# Side-chain swaps in a nanobody against a sigma-70 region 4 protein

The starting design was a 125-residue nanobody that took up no reliable position on its target, an RNA polymerase sigma-70 region 4 domain-containing protein. All structures here were predicted, and all binding outcomes were computed from the modelled interfaces rather than measured.

Target sequence: MTAKERLKELKPLFALMALFEEQRDKDIKLMNAFRNPKLLKGIEEGTAKQLLYLGEKRDKRLAMIATLQDDKQIAVIKARYVEGLSWDEIPDQFGYSRNTVFKLHREALKVLDEQEECHS

Starting nanobody: QVQLVESGGGSVQAGGSLRLSCAASGNTSNILAMGWFRQGPGKEREGVASIDTSDGDTYYTDSVKGRFTISQDNAKNTIYLQMNSLKPEDTAMYFCAGFGLLLLSENLPLFRFYWGRGTQVTVSS

Predicted complex (target, then binder):
Amino acid sequence: MTAKERLKELKPLFALMALFEEQRDKDIKLMNAFRNPKLLKGIEEGTAKQLLYLGEKRDKRLAMIATLQDDKQIAVIKARYVEGLSWDEIPDQFGYSRNTVFKLHREALKVLDEQEECHS
Amino acid sequence: QVQLVESGGGSVQAGGSLRLSCAASGNTSNILAMGWFRQGPGKEREGVASIDTSDGDTYYTDSVKGRFTISQDNAKNTIYLQMNSLKPEDTAMYFCAGFGLLLLSENLPLFRFYWGRGTQVTVSS
């Protein structure tokens, strides 16, 4: 898998983790109203395992970003893949031209791809 | 998916009885508990009774203890709520609810509540 493909997995991971947290909170409220303490404990423990598993996957992808040495590259990659900003929004946030943003993005991905010992 | 269909609602005078039914269809093997919520005029939805489908343990809100009985027929994937000694305060829309486990993968369970459309119970003085 390329670095770009791995970074693109962050948005689905963030979305899925947020969904599980929201659903956990709703399930706890409803299960308290259901008055079933055995299932309430199961919801809490099961959701914690889900979030830990997804969090480990998220953290591996975030750790890739931390290997970059250029602060401008880090900023562009985080803006795109962590904050979810569009290619129209990133230049305005940093005061860069679109060409500068695309150059930083391309250079960052090249560095990350070169760090792979094995390719998927 | 699980679908829940309630029946048995209606109008009755205070002191009367009604029996609600809720039939579950679809992937019902993953249901861990079923029960009833209700929502009266101008009130928040509240839990009424529930049954753990694995061991049959039942739970009731205090205001219905001794008057309402929840039961299940696992062969028909159906739960019942026998409502005796009905009071005007029991007037509400009654919703069947199911709580289930959906496995996305071996180690990624997802919990979910399922809801029926509700059946009206009206108790007149």

Residues were numbered sequentially along each chain, without an antibody numbering scheme. Each variant was built on and compared with the reference, the best design up to that point. Swaps were always in the binder, mostly in its binding loops, CDR1 to CDR3.

## 1. Positions 32, 33, 34 and 59

Four swaps, L to I at position 32, A to D at 33 and M to S at 34 in CDR1, with Y to G at 59 in CDR2, shifted predicted binding unfavorably when placed in the reference. Neither design docked convincingly, so contacts could not explain the decline.

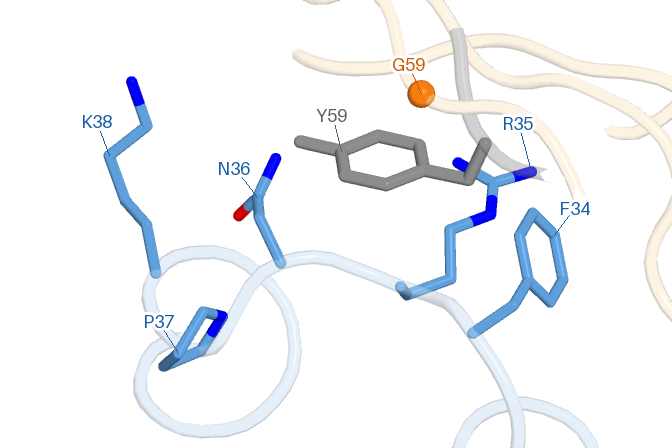
Y to G at position 59 with target F34 to K38; in the close-ups, old side chains are gray, new ones orange and target residues blue. Here and below, any dashes link polar atoms that lie close in one sampled model; the discussion ignores those that don't recur across predictions.

## 2. Positions 33, 59, 108 and 109

Introducing A to D at position 33, Y to Q at 59, and, in CDR3, L to K at 108 and P to E at 109 decreased predicted affinity. All four made the loops more polar, but without a dependable pose none could be singled out.

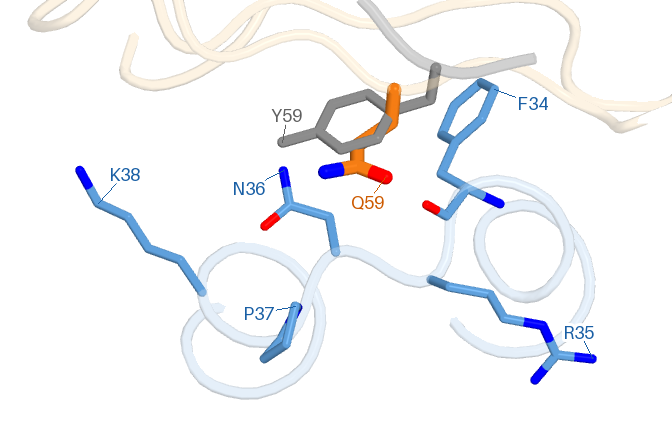
Y to Q at position 59 with target F34 to K38.

## 3. Positions 32 and 99

Together, L to A at position 32 and F to R at 99 in CDR3 pushed predicted binding downward. Two large hydrophobic side chains were lost, though the placement remained too uncertain to link this to any contact.

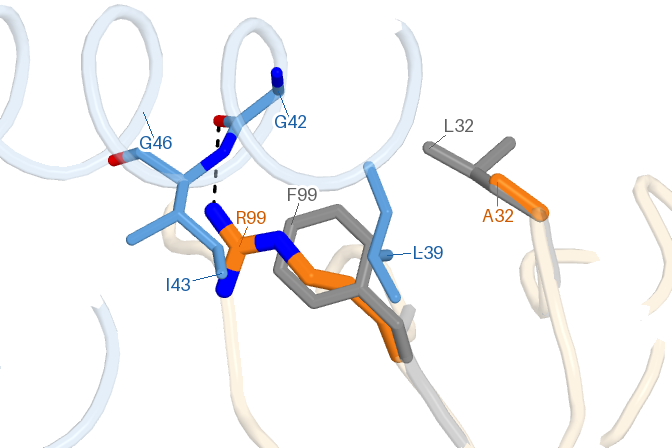
F to R at 99 and L to A at 32, the old binder laid onto the new pose, with target L39, G42, I43 and G46.

## 4. Positions 32, 59, 108 and 109

A set spanning all three loops, L to D at position 32, Y to F at 59, L to F at 108 and P to F at 109, left predicted binding about as it was. A defined pose nevertheless appeared. Binder D32 grazed target L39, F59 lay against target R35, N36 and P37, and F108 met target L16 and F20. Binder F109 rested on target G46 and Q50, with a backbone hydrogen bond to Q50. Gains and costs may have cancelled, and the starting design remained the reference.

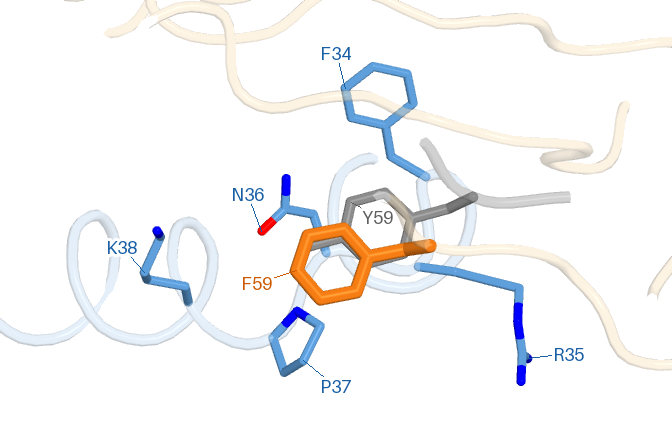
Y to F at position 59 with target F34 to K38.

## 5. Positions 97 and 111

After A to E at position 97 and F to M at 111, both in CDR3, predicted binding deteriorated. The pair added a charge and removed a ring, but no trustworthy pose showed which mattered.

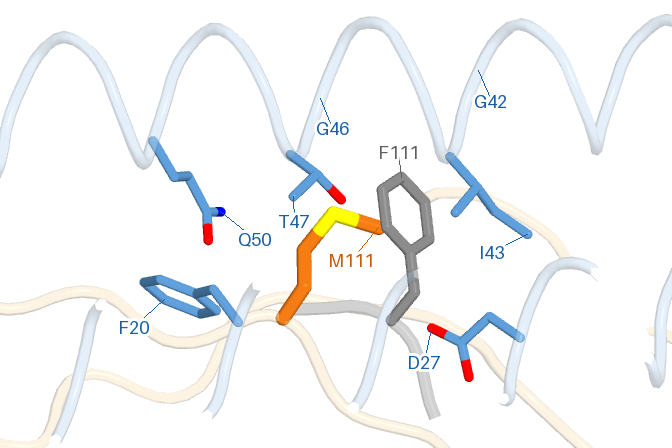
F to M at position 111 with target F20, D27, G42, I43, G46, T47 and Q50.

## 6. Positions 52 and 57

Placed in the reference, D to Y at position 52 and D to W at 57 shifted modelled binding unfavorably. Bulky aromatics in place of two CDR2 acids did not settle the binder on the target, and the cause of the loss stayed unclear.

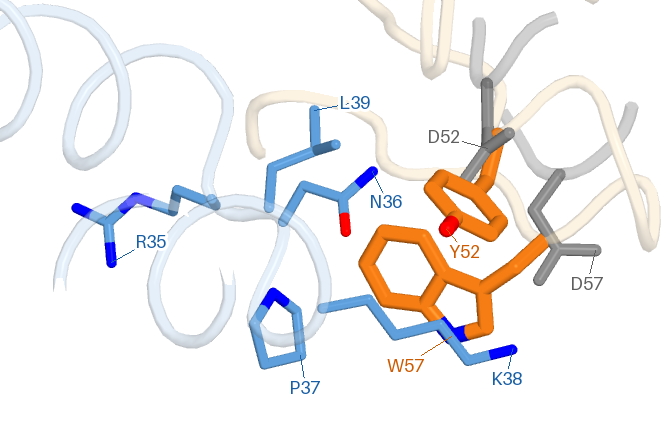
D to Y at 52 and D to W at 57 with target R35 to L39.

## 7. Position 110

Introducing L to N at position 110 in CDR3 left predicted affinity essentially unchanged. With the binder poorly located before and after, this said little about what the position preferred. The swap was not kept.

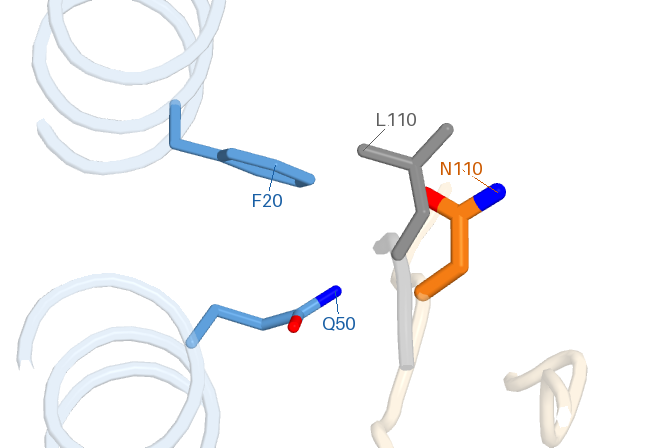
L to N at position 110 with target F20 and Q50.

## 8. Position 109

On its own, P to F at position 109 pushed predicted binding sharply upward. The binder gained a defined pose, in which F109 packed against Q50 on a target helix and hydrogen-bonded to it through the backbone. Proline lacks an amide hydrogen and constrains the chain, so removing it may have allowed that bond while the ring added packing surface. Variant 4 had carried the same swap without benefit, suggesting that its companions offset it. This variant became the reference.

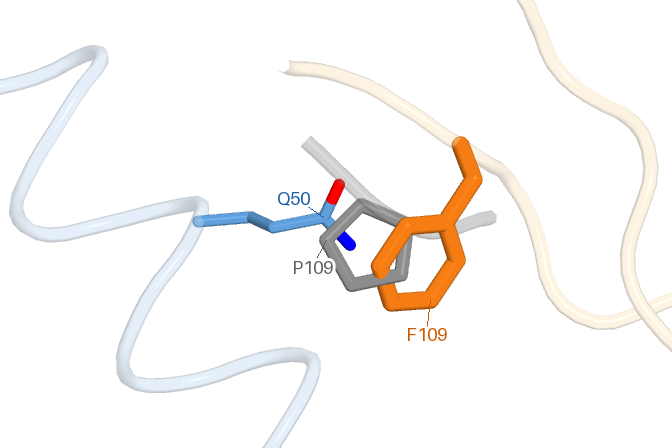
P to F at position 109 with target Q50.

## 9. Positions 53 and 107

T to S at position 53 in CDR2, with N to R at 107 in CDR3, strengthened predicted binding. Binder residue 53 made no lasting contact in either form. R107 lay on target Y53, as N107 had, and neighboring binder L108 gained packing on target Q50. Arginine's long, flat-ended side chain suits an aromatic face, a plausible explanation, although neither swap was tested alone. Both were carried forward.

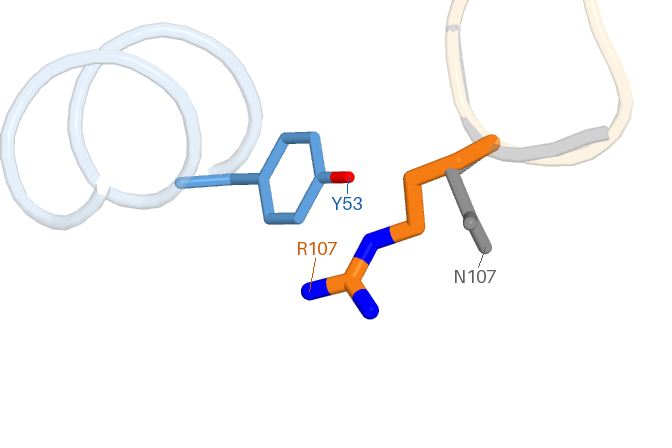
N to R at position 107 with target Y53.

## 10. Positions 53, 101, 107 and 109

Following S to T at position 53, L to P at 101, R to N at 107 and F to P at 109, predicted binding deteriorated greatly. The pose dissolved, taking with it the contacts to target Y53 and Q50. Three swaps restored starting residues. Given variant 8, the return of P109 was the likeliest cause, though the others could have contributed.

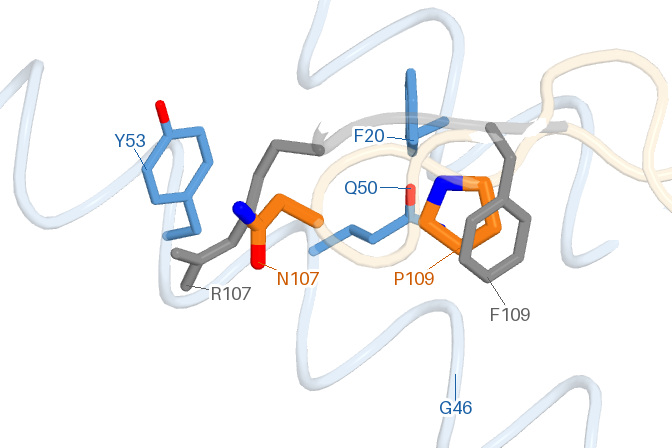
F to P at 109 and R to N at 107, the variant laid onto the earlier pose, with target F20, G46, Q50 and Y53.

## 11. Positions 32, 52, 59 and 113

In the reference, L to N at position 32, D to R at 52, Y to F at 59 and F to L at 113 shifted predicted binding very unfavorably. No stable placement survived. Binder D52 had hydrogen-bonded to target N36 and formed a salt bridge with target K38, which an arginine might repel. Binder F113, in CDR3, had covered target L30, M31 and F34, a hydrophobic patch that leucine might fill less well. L32 had only brushed target L39, while Y59 had lain along target R35 to P37, much as F59 did in variant 4. The blame could not be apportioned.

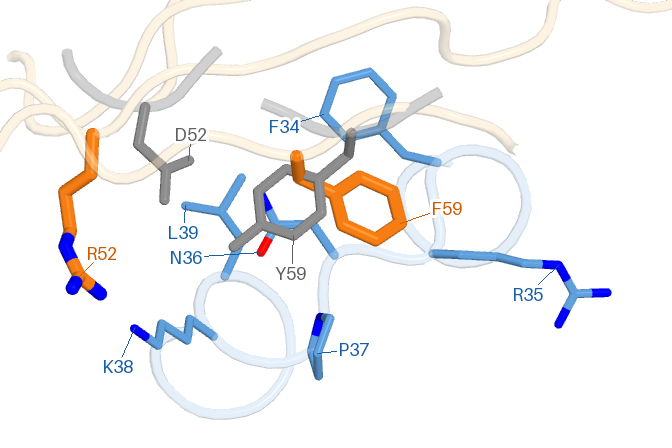
Y to F at 59 and D to R at 52 with target F34 to L39.

## 12. Positions 108 and 109

Introducing L to T at position 108 and F to V at 109 decreased predicted affinity. Binder L108 had spanned target F20, Q50, Y53 and L54, whereas T108 reached only F20. V109 kept the backbone hydrogen bond to Q50 but lost the packing. New contacts elsewhere, including a backbone bond from binder R107 to Q50, did not compensate, suggesting that this site needed hydrophobic bulk as well.

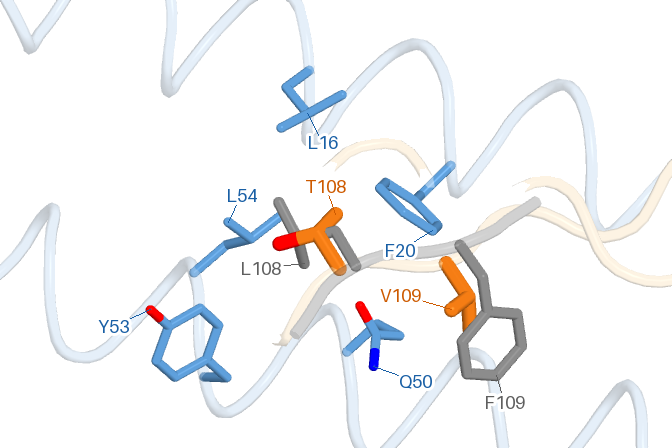
L to T at 108 and F to V at 109 with target L16, F20, Q50, Y53 and L54.

## 13. Positions 99, 109, 110 and 111

Collectively, F to T at position 99, F to W at 109, L to W at 110 and F to S at 111 pushed predicted binding downward. Both tryptophans widened their reach: W109 added target I43, G46, T47 and another hydrogen bond to Q50, and W110 extended from target F20 to L19 and Q23. However, T99 held only target M31, where F99 had also covered L39 and I43. S111 traded packing on I43 for hydrogen bonds to target Q23 and D27, and binder A97 lost target F34. The lost hydrophobic cover may have outweighed the added contacts.

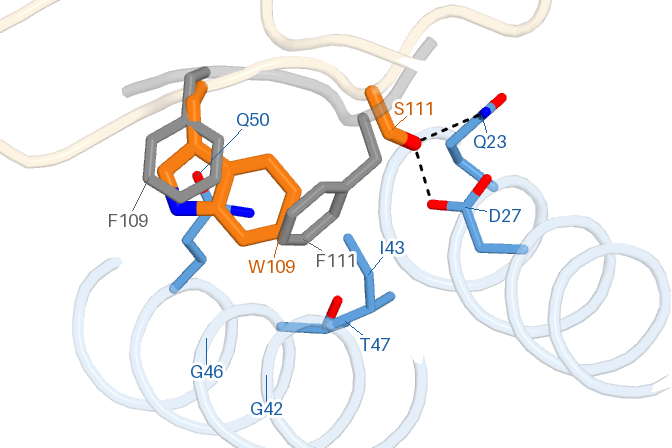
F to W at 109 and F to S at 111 with target Q23, D27, G42, I43, G46, T47 and Q50.

## 14. Position 103

The CDR3 swap L to P at position 103 left predicted binding as it was. Neither residue touched the target consistently, which probably explained the tolerance, and binder L32 settling onto target L39 brought no evident gain. The reference stood.

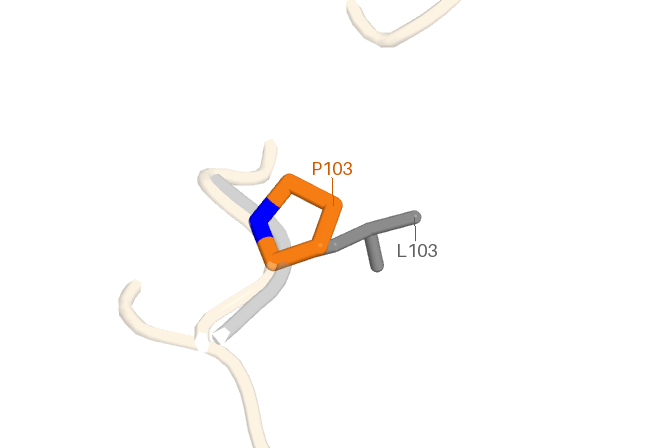
L to P at position 103, with no target residue close enough to draw.

## 15. Position 57

After D to N at position 57, predicted binding remained comparable. Neutralizing this CDR2 acid removed its salt bridge with target K38, while binder L32 again packed on target L39. The bridge appeared dispensable, perhaps because binder D52 could also pair with that lysine. The swap was not retained.

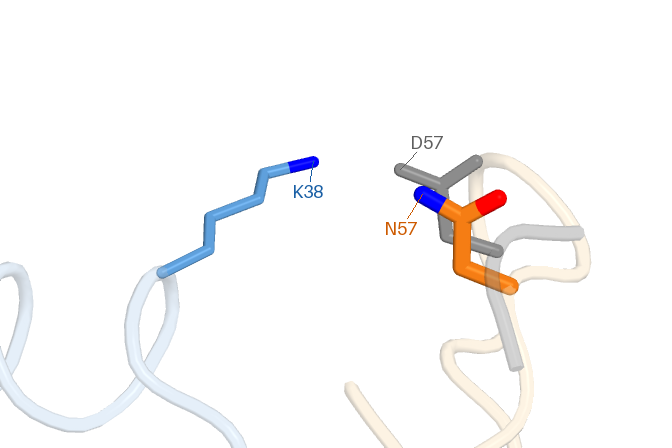
D to N at position 57 with target K38.

## 16. Positions 50, 101, 103 and 112

When placed in the reference, S to L at position 50, L to R at 101, L to P at 103 and R to A at 112 shifted predicted binding favorably. In CDR2, binder S50 had touched only target F34, whereas L50 also reached M31. R101 and P103 stayed clear of the target, and A112 newly skimmed target Q23 and D27.

The surroundings also adjusted. Binder Y59 gained target F34, framework F37 moved from target A33 to L30, and binder S54 hydrogen-bonded to target K38. The bonds from binder D52 to N36 and D57 to K38 were lost. Fuller hydrophobic packing by L50 was a reasonable explanation, but that swap was never isolated. All four were kept.

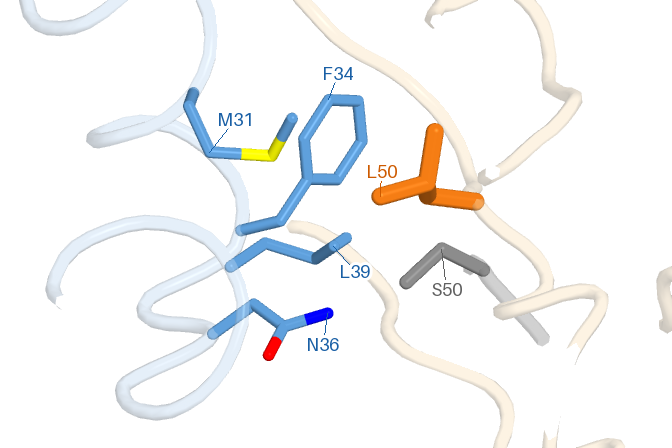
S to L at position 50 with target M31, F34, N36 and L39.

## What the predictions favored

Variant 16 was the best design overall, combining its four swaps with S53, R107 and F109. Its predicted binding far exceeded that of the start, although the modelled interface was only moderately certain.

Final nanobody: QVQLVESGGGSVQAGGSLRLSCAASGNTSNILAMGWFRQGPGKEREGVALIDSSDGDTYYTDSVKGRFTISQDNAKNTIYLQMNSLKPEDTAMYFCAGFGRLPLSERLFLFAFYWGRGTQVTVSS

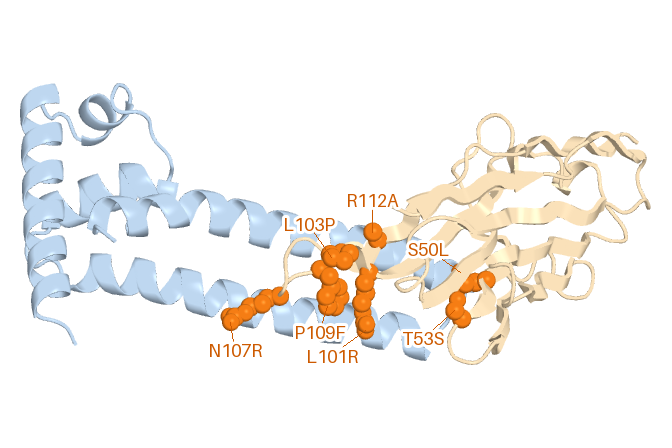
The whole final complex, with the target pale blue, the binder pale orange and side chains differing from the start as orange spheres.

The predictions favored large hydrophobic side chains across the target's helices. The clearest evidence supported binder F109, with both packing and a backbone hydrogen bond at target Q50. Beside it, binder R107 and L108 met target Y53, while L104, L108 and L110 gathered around target F20. Binder F99 and F111 covered target I43. The patch of target L30, M31 and F34 was shared among binder L50, Y59, F113 and framework F37 and W115. At the polar edge, target K38 took a salt bridge from binder D55 and a hydrogen bond from S54, while the charge at binder 57 and the leucine at 103 were expendable.

The main thing to avoid was proline at binder position 109. On weaker evidence from combined swaps, the predictions also disfavored smaller or more polar side chains at 99, 108, 111 and 113, valine at 109, and a positive charge at 52 near target K38.